Designing an antibody Fv against a Microbacteriaceae tail assembly chaperone

The target is a tail assembly chaperone from Microbacteriaceae, possibly one domain of it: MATRATKPAPAFTDADFDNWTEDDEDKAIAALAPDVKHIIVEKKFVGRFEDGVIVQLPLNITLDDLDALSESTENPVEQVKSMLRTIGGEDAVREFSAHNFTETLAMTTRFFDVFQRVAGAKLPES

The starting binder is an antibody Fv: VH: EVQLVESGGGLVQPGGSLRLSCAASGYTYTLPFSNWVRQAPGKGLEWMGWINTHSGRTIYADSVKGRFTFSLDTSKSTAYLQMNSLRAEDTAVYYCARSFLYHYFAYWGQGTLVTVSS VL: DIQMTQSPSSLSASVGDRVTITCKASQNVLVFLAWYQQKPGKAPKALIYSASSLQSGVPYRFSGSGSGTDFTLTISSLQPEDFATYYCQQYYSRRLTFGQGTKVEIK

Backbone model:
């Protein structure tokens, strides 16, 4: 019985390692930059991950909600998870949490920047 | 535009007391955490704690717990720092800073100097 | 509390030099790290938040990098107005902490 010959995945050579430059590394890291986007629909921040998954965060929480959030969470990512839960439940939290670490942190940053601006804070300088 | 102005600094004897004020103007609704940060002459920044200007809840850094108290006068948009049993090592410029939750500080006052010396 | 340790404590550099300052956290703070500039007699000014995001109005010669425990502030071409002390600060924990500072002197 003949075994099917498969083309092996390209093997890494010593030259691949020995010739790696700082410029090669910079370009490779830049290509890994998180590609998250957002839009604002009515009173919600709507975020899209690179794989097309959508998450929604409220922009219209009360001061009491904000105080409760600040007292019940330890860090900004947990604050975002708590807010995700209010619209999409545990499924939304699970989907958010399953994404690449850098994407979830970028999404968190985008949300807080928007939330601060929507709440009437001074717009950033362009 | 948010502006913060500290006042009440000055010269005080060891063992004495002093109350600092942080008057806020502009829209601070989304910046509910009023933080106090101090800086001894020639030294770095030391976070002292915060008060939530909506709820009145406080967290104190260990270095000031028990001797210092944060309070509010919401009718004047002012946070207070009451300092008791002052020591020479409390000599510093005292800043107030506002933040969204316990995030980084985008808004700072100019500071007020407290000197504790006999 | 999370300890923040900066290196170096001070440095001297010429206008046009590339300057790097490091900040090390005693435990993982993810990307919740800010950098501040403080000039003599002035309040600190926020430069960088979320480890690498530039605050509005901050010149592009400033950049931040890192995550977890190791962070770097870079000034790509030092200018005379960059004479200042720089502080890192974690805001992962609601008990906030600063690094001890790095003084940048211009020759």
């Amino acid at each position: 019985m003949a075994t099917r010959a498969t083309k092996p995945a390209p093997a890494f050579t010593d030259a691949d390692f020995d010739n790696w430059t700082e410029d090669d590394e910079d370009k490779a890291i830049a290509a890994l930059a998180p590609d998250v986007k957002h839009i604002i629909v009515e009173k919600k921040f709507v975020g899209r991950f690179e794989d097309g998954v959508i998450v929604q965060l409220p922009l219209n929480i009360t001061l009491d909600d904000l105080d409760a959030l600040s007292e019940s969470t330890e860090n900004p990512v947990e604050q975002v998870k708590s807010m995700l839960r209010t619209i999409g439940g545990e499924d939304a939290v699970r989907e958010f949490s399953a994404h690449n670490f850098t994407e979830t942190l970028a999404m968190t940053t985008r949300f807080f920047d928007v939330f601060q601006r929507v709440a009437g804070a001074k717009l950033p300088e362009s | 535009e948010v502006q913060l102005v500290e006042s009440g600094g000055g010269l005080v004897q060891p063992g004495g007391s002093l109350r600092l004020s942080c008057a806020a103007s502009g829209y601070t609704y989304t910046l509910p955490f009023s933080n106090w940060v101090r800086q001894a002459p020639g030294k770095g920044l030391e976070w002292m704690g915060w008060i939530n200007t909506h709820s009145g809840r406080t967290i104190y850094a260990d270095s000031v717990k028990g001797r210092f108290t944060f309070s509010l006068d919401t009718s004047k948009s002012t946070a207070y720092l009451q300092m008791n049993s002052l020591r020479a090592e409390d000599t510093a410029v005292y800043y107030c800073a506002r933040s969204f939750l316990y995030h980084y500080f985008a808004y700072w006052g100019q500071g007020t100097l407290v000197t504790v010396s006999s | 509390d999370i300890q923040m340790t900066q290196s170096p404590s001070s440095l001297s550099a010429s206008v046009g030099d590339r300057v790097t300052i490091t900040c090390k956290a005693s435990q993982n703070v993810l990307v919740f790290l800010a950098w501040y500039q403080q000039k003599p007699g002035k309040a600190p000014k926020a430069l960088i938040y979320s480890a690498s995001s530039l605050q509005s109005g901050v010149p592009y010669r400033f950049s931040g990098s890192g995550s977890g425990t190791d962070f770097t502030l870079t000034i790509s071409s030092l200018q005379p107005e960059d004479f200042a002390t720089y502080y890192c600060q974690q805001y992962y924990s609601r008990r906030l902490t600063f690094g001890q500072g790095t003084k940048v002197e211009i020759k």

Residues are numbered sequentially along each chain, without an antibody numbering scheme. Binder residues carry the label VH or VL, and unlabelled residues belong to the target. Every complex here is a computer model, and every outcome is a prediction drawn from such models rather than a measurement.

The site is mostly helical. One stretch runs from Leu63 to Gln79 and includes a short loop around Glu74 and Asn75, while another runs from about Phe101 to Ala119. At the start, CDR-H3 lies against the hydrophobic side chains of Leu66, Phe112 and Phe115. CDR-H2 and CDR-L3 meet the acidic Asp67, Glu71 and Glu74, and CDR-L1 covers Pro76, Val77 and Leu105. Each candidate is made from the running best and compared with it.

Candidate 1. VL F32I changes a CDR-L1 phenylalanine that rests against Pro76, Val77 and Thr108. The candidate underperforms in silico and is dropped. The model cannot place it with confidence, so there are no new contacts to interpret. Isoleucine is hydrophobic too, but a short, branched side chain probably cannot cover this patch as a flat ring does.

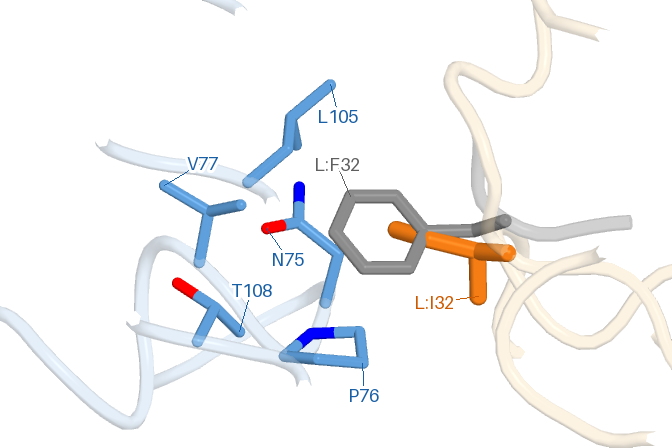
VL F32I beside Pro76, Val77 and Thr108, with the old side chain in gray, the new one in orange and target residues in blue. Each close-up shows one of several predicted models, with close polar atoms joined by dashes; the text counts only contacts that most of the models share.

Candidate 2. VL Y92T replaces the CDR-L3 tyrosine lying against Asn75. Predicted performance is about level, and the starting design stays. Threonine only grazes Glu74 and Asn75, while VH Tyr107 picks up a contact with Lys122. The tyrosine ring seems to add little beside this polar loop.

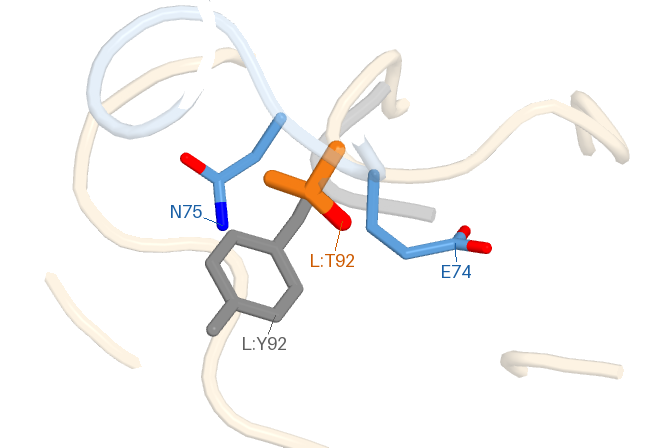
VL Y92T near Glu74 and Asn75.

Candidate 3. VH F100V shrinks a CDR-H3 residue that contacts Leu66 and Phe115. In silico it matches the running best, and it is not kept. Valine makes only faint contact with Leu66, Phe115 and Ala119, and VH Tyr29 leaves Leu63. The contacts do not explain why this loss of packing costs so little.

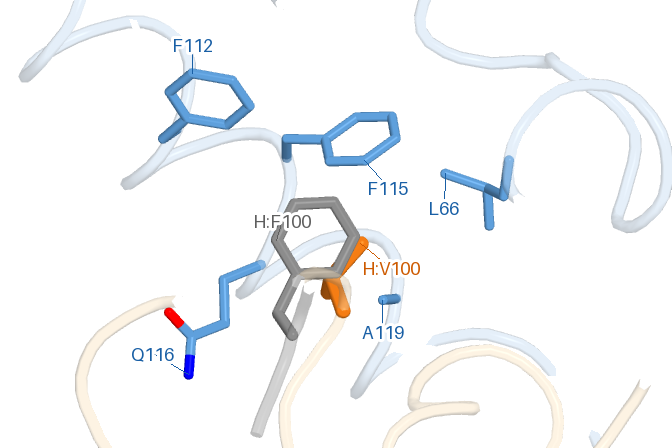
VH F100V with Leu66, Phe115 and Ala119.

Candidate 4. VH Y107Q alters the end of CDR-H3, where tyrosine just brushes Lys122. The prediction hardly moves, and the edit is left behind. Glutamine finds no lasting partner on the target, which suggests that this peripheral position contributes little with either side chain.

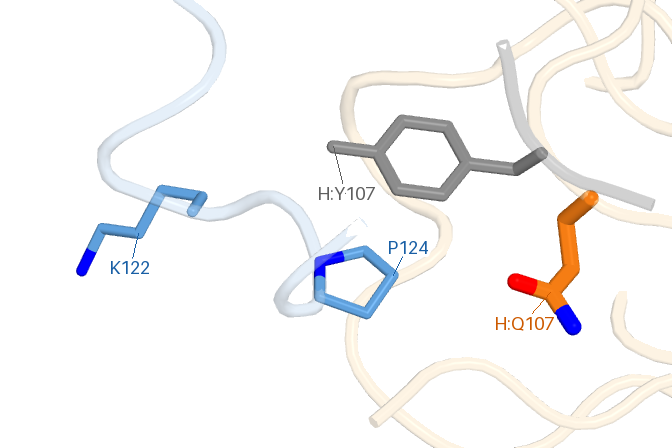
VH Y107Q near Lys122 and Pro124.

Candidate 5. VH T30I swaps a CDR-H1 threonine touching Ala119 for a larger, nonpolar residue. The result is a computed tie, so threonine stays. Isoleucine keeps the Ala119 contact and VH Leu101 gains one with Leu69, but the added hydrophobic surface brings no evident benefit.

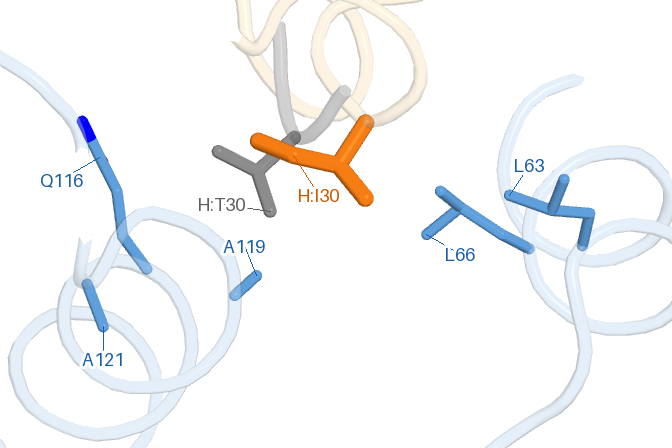
VH T30I with Ala119 and nearby Leu63 and Leu66.

Candidate 6. VH F33D puts a carboxylate in CDR-H1 where a phenyl ring leans on Ser70. This candidate outperforms in silico and becomes the running best. Aspartate forms a hydrogen bond with Ser70. VH Leu101 now reaches Leu69 and bonds to Gln79 through its backbone, and VH His103 bonds to Gln116, although VL Leu30 loses Phe101. A small polar residue plausibly suits the serine hydroxyl better, and removing the ring may also let CDR-H3 settle more closely.

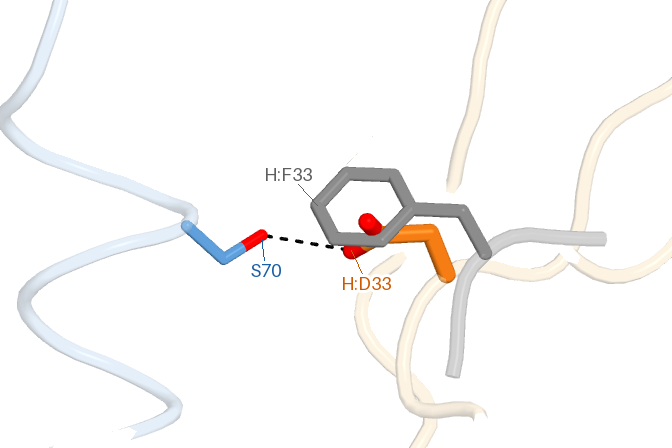
VH F33D at Ser70.

Candidate 7. VH F100I changes a phenylalanine that, in the new running best, contacts Leu66, Phe115, Gln116, Ala119 and Ala121. It performs about equally in silico and is not adopted. Isoleucine retains Leu66 and Phe115. VH His54 gains a hydrogen bond to Asp64, while the bonds from VH Asp33 to Ser70 and VH Ser55 to Glu71 disappear. Taken with the valine result, this suggests that the position tolerates smaller hydrophobic residues.

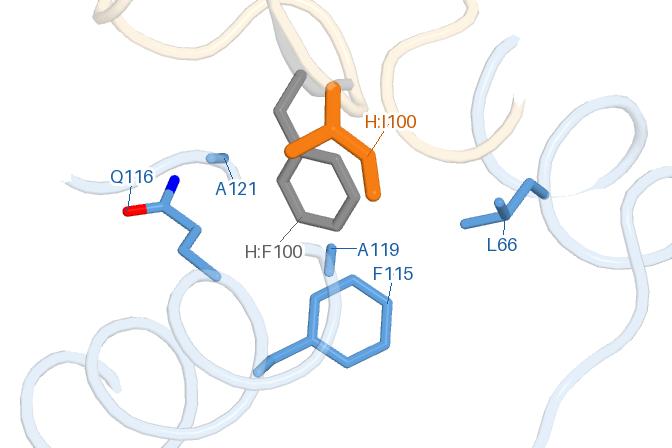
VH F100I among Leu66, Phe115, Gln116, Ala119 and Ala121.

Candidate 8. VH Y104N replaces a CDR-H3 tyrosine that has only a glancing contact with Gln116. The edit underperforms in silico, and tyrosine is retained. Asparagine makes no persistent target contact, VH His103 loses its bond to Gln116, and VH Leu31 comes away from Ala121. Since the tyrosine itself touches so little, its value may lie in supporting the shape of the loop.

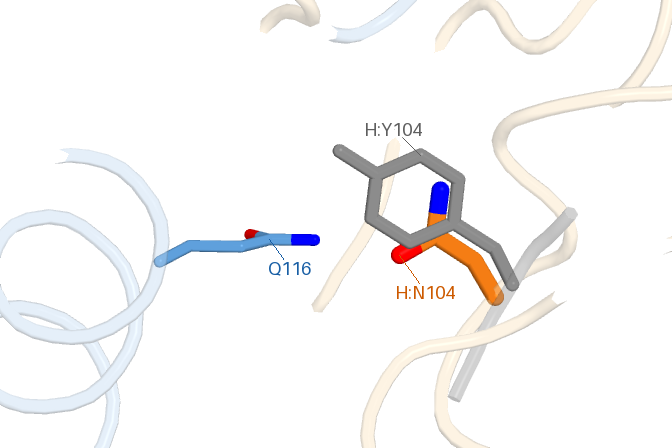
VH Y104N near Gln116.

Candidate 9. VH N52S shortens the CDR-H2 residue that is hydrogen-bonded to Asp67. The computed outcome is essentially unchanged, as is the running best. Serine makes the same bond. CDR-H1 contacts shift from Ala119 and Ala121 toward Leu63 and Val118, and VH Trp50 meets Ser70. Either small donor appears adequate for this carboxylate.

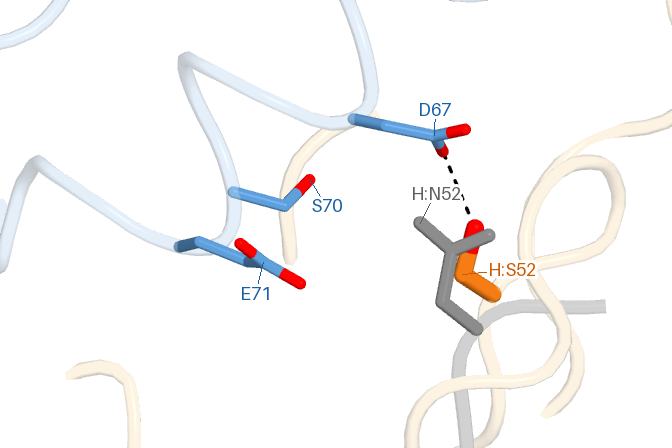
VH N52S with Asp67, Ser70 and Glu71.

Candidate 10. VH L101I moves the branch point of a CDR-H3 side chain. The leucine contacts Leu66, Leu69, Ser70 and Gln79, and its backbone bonds to Gln79. In silico the isomer underperforms, so it is discarded. Isoleucine keeps only Leu69 and Ser70, and VH His103 loses Pro76 and Gln79. New contacts with Leu123 and Pro124 at the edge of the site do not compensate. Branching next to the backbone probably spoils a close fit and disturbs the neighboring loop.

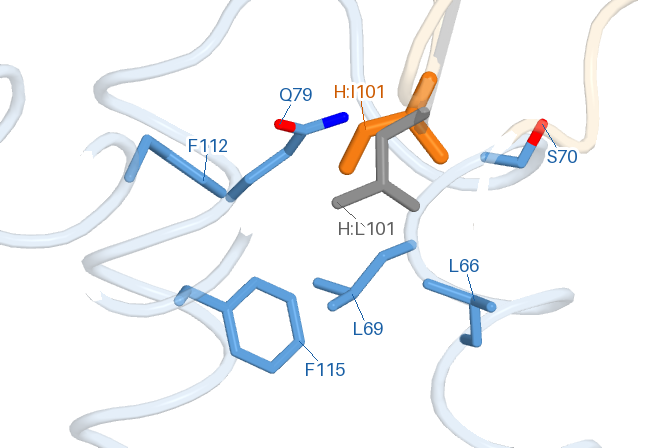
VH L101I among Leu66, Leu69, Ser70 and Gln79.

Candidate 11. VH Y104G removes the tyrosine side chain that skims Gln116. It underperforms in silico by a wide margin and is set aside. No reliable binding geometry emerges. Glycine offers no bulk and makes the backbone more flexible, so this result, like the milder one with asparagine, fits a structural role for the ring in CDR-H3.

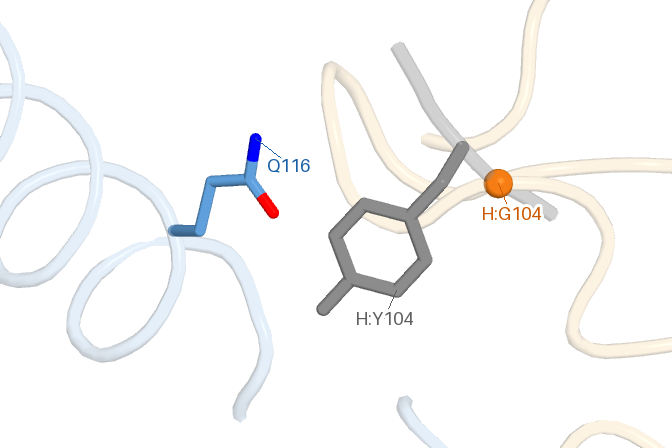
VH Y104G near Gln116.

Candidate 12. VL F32L substitutes leucine for the ring now lying across Pro76, Val77, Leu105 and Thr108. The candidate heavily underperforms in silico and is not carried forward. As with isoleucine, the modelled pose is too uncertain to read. Both aliphatic replacements fall short, which implies that hydrophobicity alone is insufficient here.

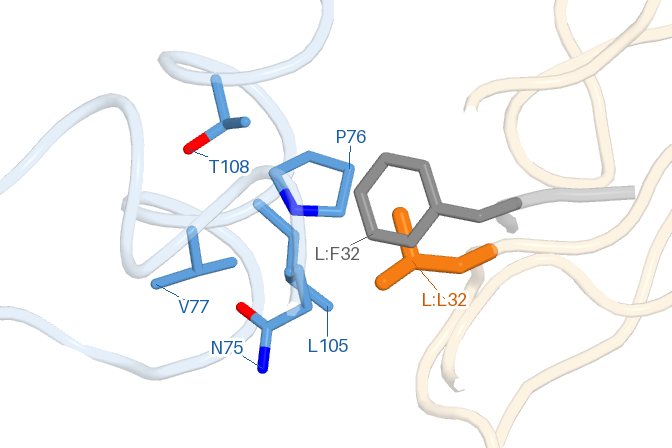
VL F32L beside Pro76, Val77, Leu105 and Thr108.

Candidate 13. VH P32F exchanges a CDR-H1 proline touching Leu66 for an aromatic residue. It outperforms in silico by a large margin and joins VH F33D in the running best. The ring lies against Ala119 and Gly120. VH Leu31 moves from Ala121 to Leu63 and Ala119, VH Thr30 lets go of Ala119, and VH Trp50 gains Ser70. Alanine and glycine leave a shallow helix surface that a ring can cover well. Removing proline may also free the loop to rearrange, and this edit cannot separate the two effects.

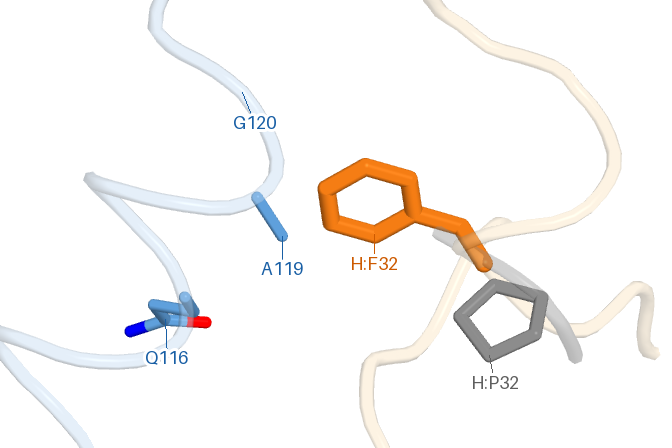
VH P32F with Gln116, Ala119 and Gly120, the old binder laid onto the new pose.

Candidate 14. VL S50R places a long, positive side chain in CDR-L2, where serine touches Thr109 and forms a hydrogen bond with it. This candidate underperforms sharply in silico, so serine stays. Arginine still touches Thr109 and forms a salt bridge with Asp113, and VH Tyr102 gains a bond to Gln79. However, the bond to Thr109 is gone, as is the one from VL Tyr49 to Asp113. VH Leu101 also leaves Phe112, and VL Phe32 leaves Thr108. Arginine probably crowds a snug region, costing more than its salt bridge returns.

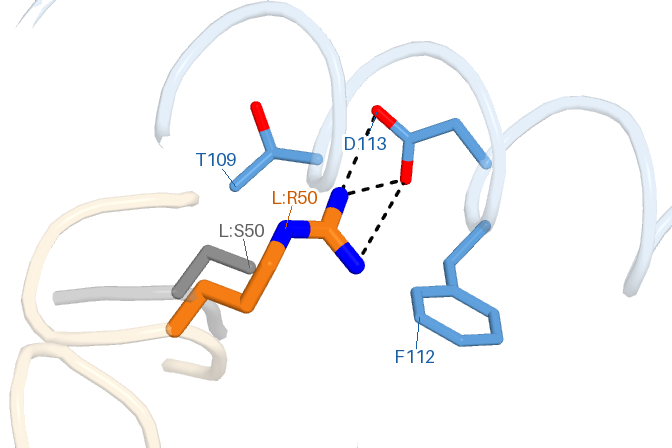
VL S50R with Thr109, Phe112 and Asp113.

Candidate 15. VL F32W enlarges the ring that covers Pro76, Val77, Leu105 and Thr108. The candidate outperforms in silico and is kept. Tryptophan preserves these contacts and adds a hydrogen bond to Asn75. Nearby, VL Tyr91 meets Pro76, VL Tyr92 makes a backbone-to-backbone bond with Asn75, and VH Tyr102 reaches Glu74. Some VH contacts with Ser70 and Gln79 are lost. The indole likely supplies the broad, flat face that leucine and isoleucine lack, together with a donor that phenylalanine lacks.

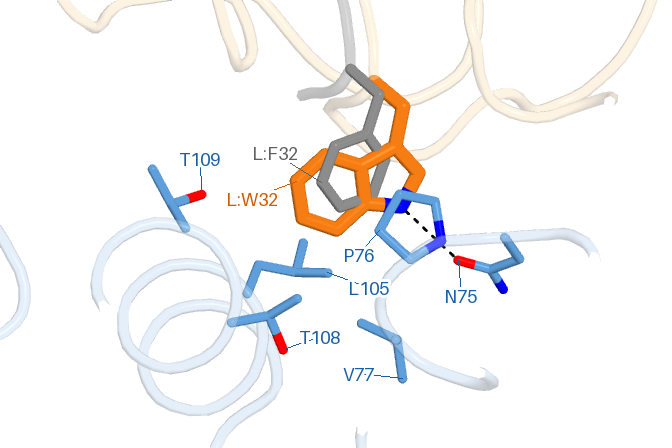
VL F32W with Asn75, Pro76, Val77, Leu105 and Thr108.

The best design overall is candidate 15, which carries VH P32F + VH F33D + VL F32W. It far outperforms the starting design in silico, and its interface is modelled with confidence.

Its sequences are: VH: EVQLVESGGGLVQPGGSLRLSCAASGYTYTLFDSNWVRQAPGKGLEWMGWINTHSGRTIYADSVKGRFTFSLDTSKSTAYLQMNSLRAEDTAVYYCARSFLYHYFAYWGQGTLVTVSS VL: DIQMTQSPSSLSASVGDRVTITCKASQNVLVWLAWYQQKPGKAPKALIYSASSLQSGVPYRFSGSGSGTDFTLTISSLQPEDFATYYCQQYYSRRLTFGQGTKVEIK

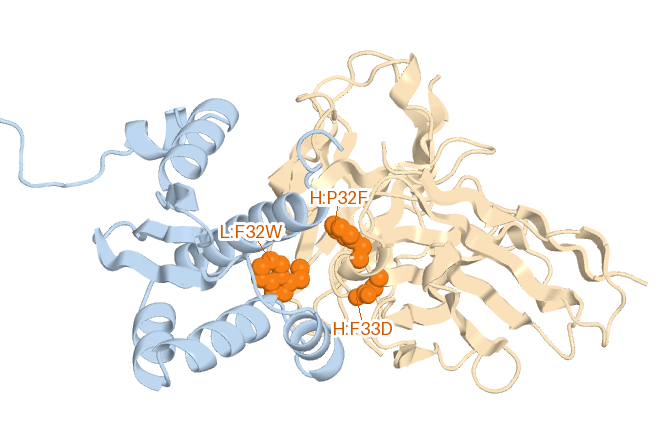
The whole final complex, with the target in pale blue, the binder in pale orange and the side chains that differ from the start as orange spheres.

For this target, the predictions favor aromatic rings on two surfaces: phenylalanine at VH 32 over Ala119 and Gly120, and tryptophan at VL 32 over Pro76, Val77, Leu105 and Thr108. CDR-H3 carries the hydrophobic center around Leu66, Leu69, Phe112 and Phe115. There, leucine is preferred at VH 101, while VH 100 accepts phenylalanine, isoleucine or valine. Tyrosine is favored at VH 104, where it bonds to Gln116 in the final model.

Around this center, the predictions favor compact polar residues: serine at VL 50 for Thr109, and asparagine or serine at VH 52 for Asp67. Aspartate is preferred to phenylalanine at VH 33, although its bond to Ser70 is not among the final contacts. VH Arg57 and VL Arg94 engage Glu71 and Glu74, but neither is tested by an edit. VH 30, VH 107 and VL 92 tolerate the substitutions tried. The changes predicted to hurt are leucine or isoleucine at VL 32, isoleucine at VH 101, asparagine or glycine at VH 104, and arginine at VL 50, even with an acidic partner in reach.